# Side-chain swaps in an antibody against glycine cleavage system H protein

The antibody covers a mixed surface on bacterial glycine cleavage system H protein. Helix and strand residues form a partly hydrophobic patch, bordered by acidic side chains, a loop near the N-terminus and the C-terminal helix. The structures and binding effects described here all come from computational prediction, not from experiment.

Target sequence: MSETKYLETHEWYIVDGESFTVGISDFAQGELGDIVYVTLPEIGQEFSKGDAIVEVEATKTVADAYAPMDCVITEVNSNLETAPELINNDPVGDGWMVKAEIKEMDDSGMTYQQYESFIS

Starting antibody Fv: VH: QVQLVQSGAEVKKPGASVKVSCKGSGYTFKRHFMHWVRQAPGQRLEWIGEINPFYGDTKYNQKFKGRVTLTVDISASTAYMELSSLRSEDTAVYYCARASLFNYDALDIWGQGTLVTVSS VL: DVVMTQSPLSLPVTPGEPASISCRSSQSPPGSNRKPKVNWYLQKPGQSPQLLIYGTSNRASGVPDRFSGSGSGTDFTLKISRVEAEDVGVYYCMQKSDDTFTFGQGTKVEIK

Numbering is sequential along each chain. Antibody residues are marked heavy or light, and all others belong to the target. Each round makes one swap in the working design, the best variant so far.

## Round 1: heavy T28L

Heavy T28L, in CDR-H1, is predicted to be neutral. Threonine only grazes target S120, and leucine merely brushes I119 and S120. The extra hydrophobic bulk seems to find little to cover at this edge, and threonine stays.

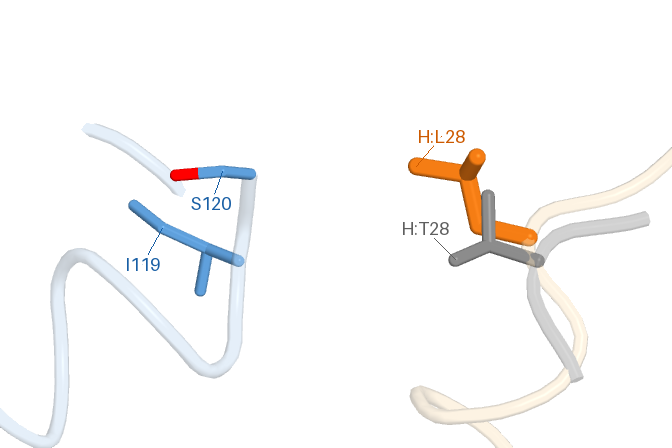
Heavy T28L beside target I119 and S120, with the old side chain gray, the new one orange and target residues blue. Only one of the repeated predictions is pictured each time, with dashes for its possible hydrogen bonds; the discussion ignores those that don't recur across predictions.

## Round 2: heavy F54K

Predicted affinity decreases with heavy F54K, in CDR-H2. Phenylalanine rests against S117 and F118 in the target's last helix, whereas the lysine variant cannot be placed reliably. A flexible, charged chain is probably a poor substitute for a flat ring there, and the swap is dropped.

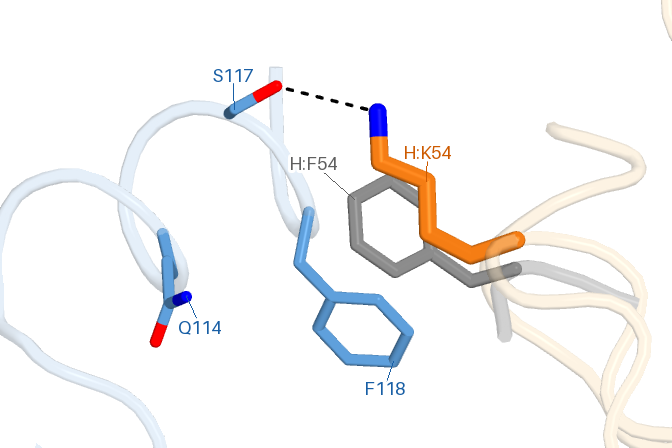
Heavy F54K with target Q114, S117 and F118.

## Round 3: light Y54L

The framework swap light Y54L is predicted to be harmful. Tyrosine hydrogen-bonds to target T61 and the backbone of V62 while lying against V62. Leucine's side chain cannot make such bonds, a plausible cause, although the variant's pose is uncertain. Tyrosine is retained.

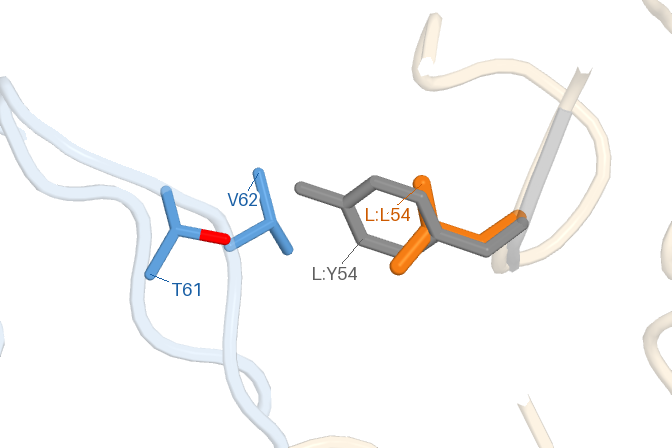
Light Y54L with target T61 and V62.

## Round 4: light Y54N

For light Y54N, the predicted effect is negative. No dependable pose emerges. Asparagine can form hydrogen bonds, but it may be too short to reach T61 and V62 as tyrosine does, and it has no ring to cover the valine. The working design is unchanged.

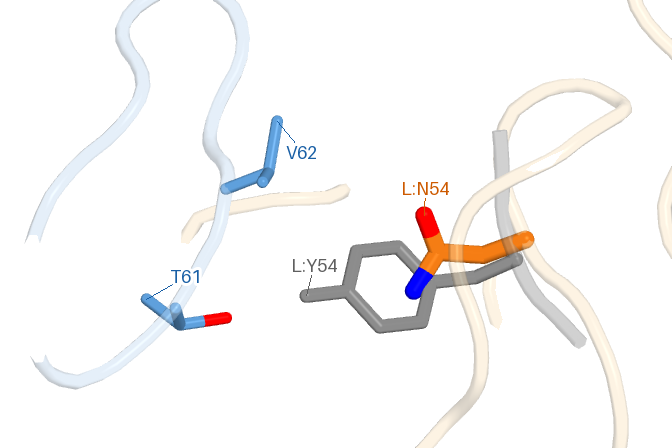
Light Y54N with target T61 and V62.

## Round 5: heavy F102H

Predicted affinity decreases sharply with heavy F102H, in CDR-H3. Phenylalanine nestles among target H10, A28, E31, L32 and A63. The histidine variant has no trustworthy placement, but a smaller, polar ring presumably suits the alanines and leucine poorly. The swap is rejected.

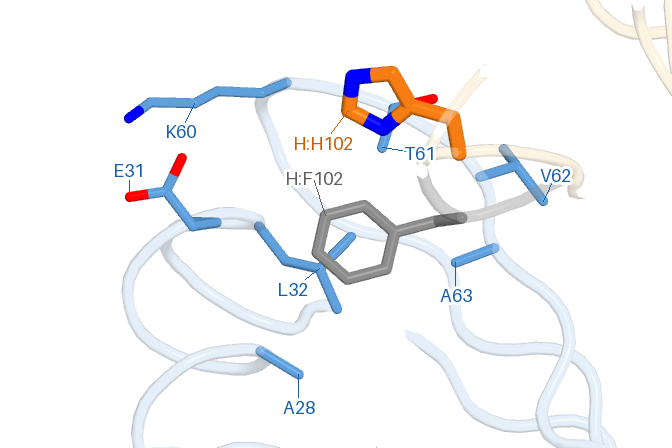
Heavy F102H laid onto the earlier design's pose, with target A28, E31, L32 and K60 through A63.

## Round 6: heavy L101H

Heavy L101H, also in CDR-H3, is predicted to be deleterious. Leucine leans on target H10. A nonpolar contact may be preferred here, though the new complex is too uncertain to show what histidine does. Leucine remains.

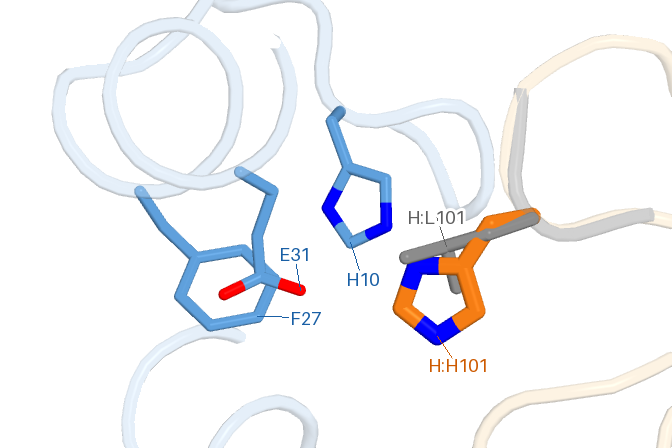
Heavy L101H with target H10, F27 and E31.

## Round 7: heavy N103R

The heavy N103R variant is inferior by the score. This CDR-H3 asparagine skims target T61 through D64, as well as Y66. Arginine may be too long for a position so near the strand, but without a reliable pose that is conjecture. The swap is set aside.

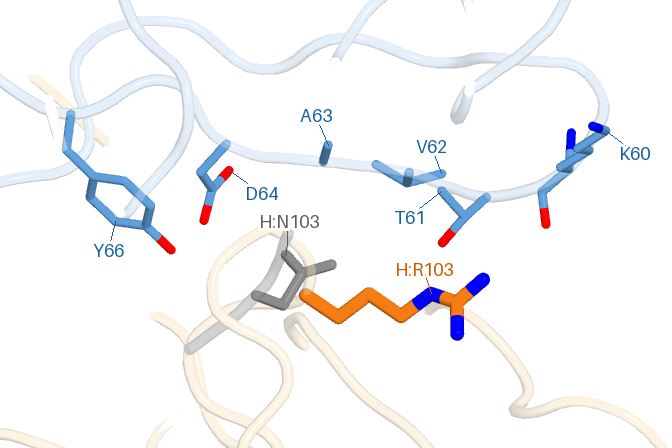
Heavy N103R laid onto the earlier design's pose, with target K60 through D64 and Y66.

## Round 8: light Y54K

With light Y54K, predicted affinity decreases. The model leaves the pose unresolved, and tyrosine stays. Hydrophobic, polar and charged replacements all fall short, suggesting that T61 and V62 favor a ring and a hydroxyl together.

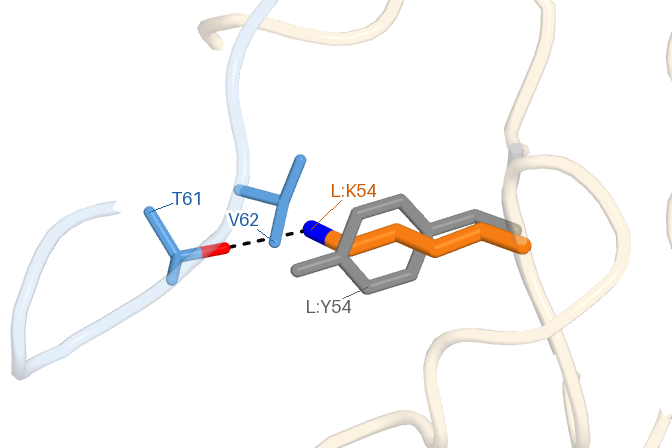
Light Y54K with target T61 and V62.

## Round 9: heavy F102R

Heavy F102R is predicted to be severely harmful. Its geometry is unsettled, but taking phenylalanine's place would bring a charge against A28, L32 and A63. Nearby E31 apparently cannot repay the cost of stripping water from arginine. Phenylalanine is kept.

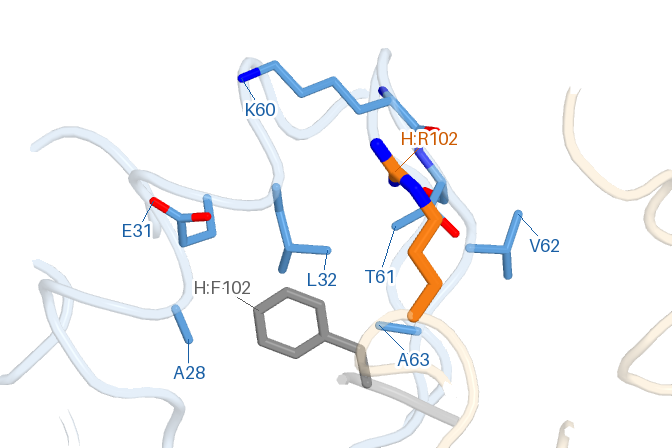
Heavy F102R laid onto the earlier design's pose, with target A28, E31, L32 and K60 through A63.

## Round 10: heavy Y104I

Predicted affinity increases greatly with heavy Y104I, in CDR-H3. Tyrosine contacts target T9. Isoleucine keeps that contact, adds packing against Y66 and hydrogen-bonds to Y66 through its own backbone. Elsewhere, heavy K30 gains a hydrogen bond to the F118 backbone. The compact, branched side chain may let the loop settle closer. The swap enters the working design.

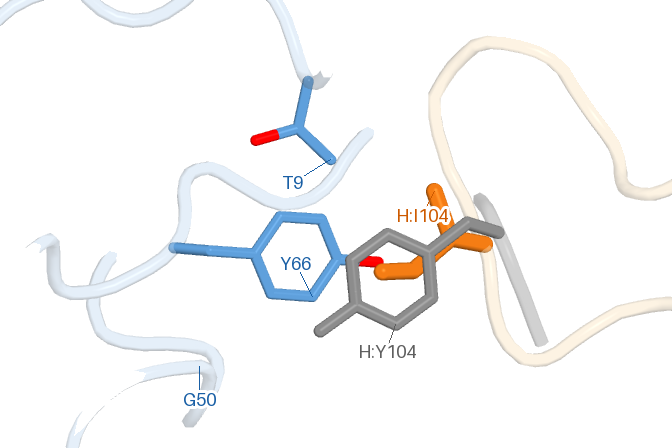
Heavy Y104I with target T9, G50 and Y66.

## Round 11: heavy Y55S

Heavy Y55S, in CDR-H2, is predicted to be beneficial. Tyrosine lies against target E8 and M110, while serine scarcely reaches E8. Heavy F54 gains contact with E8 as heavy F33 loses it. These contacts do not readily explain the gain, though a small residue might ease crowding. Serine is carried forward.

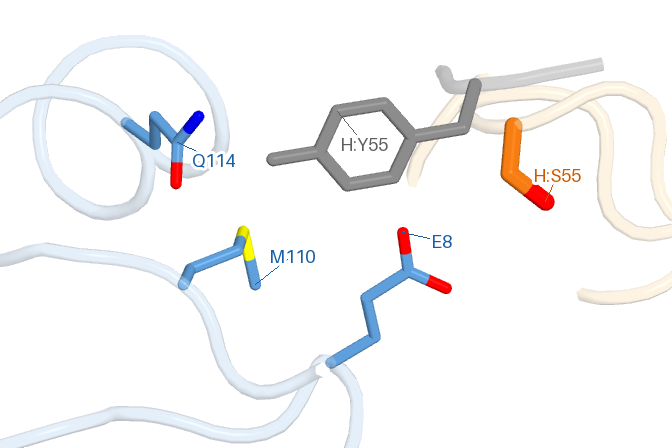
Heavy Y55S with target E8, M110 and Q114.

## Round 12: heavy F102L

The predicted effect of heavy F102L is negative. Leucine still meets H10, L32 and A63, but loses A28, E31 and a backbone-to-backbone hydrogen bond with D64. Heavy L101 picks up F27 and E31, while heavy K30 and heavy R31 lose contacts with F118, and heavy F54 with E8.

The penalty is milder than those of histidine and arginine in the earlier background, suggesting that hydrophobicity meets part of the need and the ring's size and shape supply the rest. Phenylalanine stays.

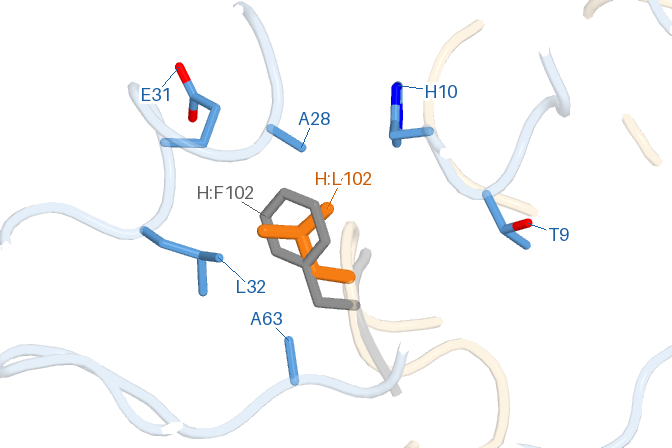
Heavy F102L with target T9, H10, A28, E31, L32 and A63.

## Round 13: light N33L

Light N33L, in CDR-L1, is predicted to be harmless but no help. Either residue touches target Q45 and hydrogen-bonds to it through the antibody backbone, which may explain the tolerance. Light S32 loses contact with E46 at no evident cost. The swap is not adopted.

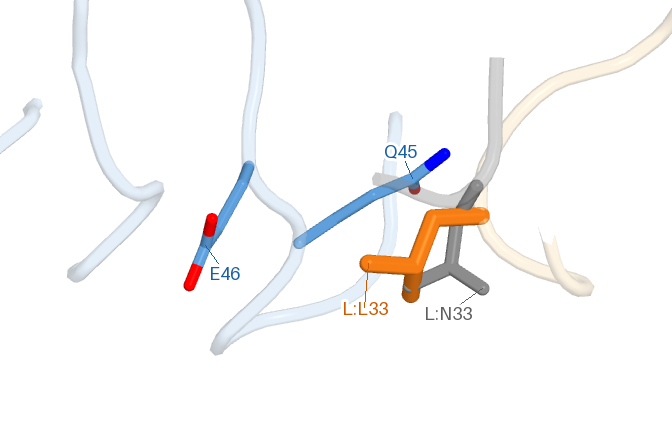
Light N33L with target Q45 and E46.

## Round 14: heavy N52R

Heavy N52R, in CDR-H2, has a strongly positive predicted effect. Asparagine's hydrogen bond to target E8 gives way to arginine packing against that residue. Heavy F33 gains contacts with E8 and T9, and heavy K30 hydrogen-bonds to the S120 backbone. Packing is lost between heavy K30 and F118, heavy F54 and E8, and light S32 and E46.

The positive charge may offset repulsion between E8 and nearby heavy D57, although no salt bridge to E8 is modelled. Arginine joins the working design.

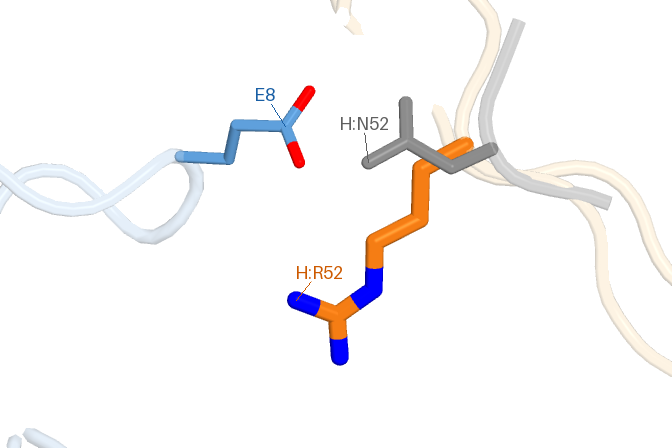
Heavy N52R with target E8.

## Round 15: heavy F54Y

Predicted affinity is essentially unchanged by heavy F54Y. Both rings cover M110 and F118, and tyrosine trades packing against S117 for a hydrogen bond to it. That bond may only repay the hydroxyl's lost interactions with water. Phenylalanine is retained.

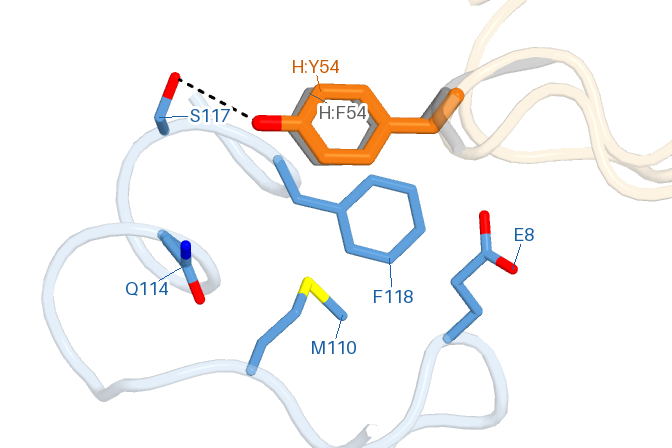
Heavy F54Y with target E8, M110, Q114, S117 and F118.

## The final design: heavy N52R, Y55S and Y104I

The best design of the series carries these three swaps. It is far superior to the start by the score, and its interface is predicted with confidence.

Final sequence: VH: QVQLVQSGAEVKKPGASVKVSCKGSGYTFKRHFMHWVRQAPGQRLEWIGEIRPFSGDTKYNQKFKGRVTLTVDISASTAYMELSSLRSEDTAVYYCARASLFNIDALDIWGQGTLVTVSS VL: DVVMTQSPLSLPVTPGEPASISCRSSQSPPGSNRKPKVNWYLQKPGQSPQLLIYGTSNRASGVPDRFSGSGSGTDFTLKISRVEAEDVGVYYCMQKSDDTFTFGQGTKVEIK

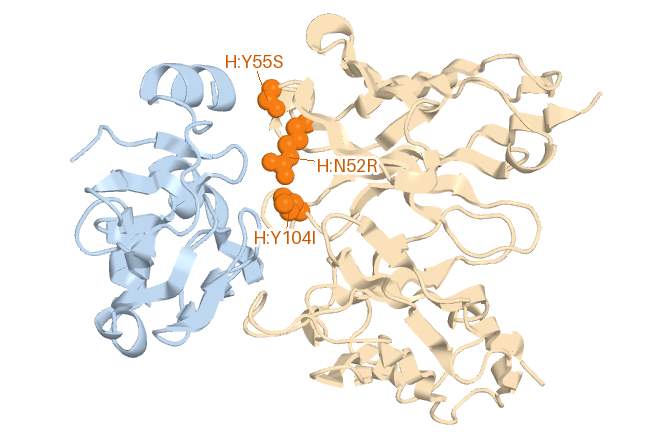
The whole final complex, with the target pale blue, the antibody pale orange and side chains that differ from the start as orange spheres.

## What this target wants from a binder

The predictions favor an interface anchored by aromatic residues: phenylalanine at heavy 102 against the patch around L32 and A63, tyrosine at light 54 beside T61 and V62, and either ring at heavy 54 against the last helix. Around these, they prefer compact, hydrophobic isoleucine at heavy 104, with arginine at heavy 52 and a small serine at heavy 55 near E8. In the final model, that serine hydrogen-bonds to E8.

Heavy K30 and heavy R31 also hydrogen-bond to the target's C-terminal backbone, and light K37 forms salt bridges with E55 and D64, though no swap tests their importance.

Leucine at heavy 28 or light 33 brings no predicted gain. The predictions argue against histidine at heavy 101, arginine at heavy 103 and loss of any anchoring ring, and most strongly against a polar or charged side chain at heavy 102.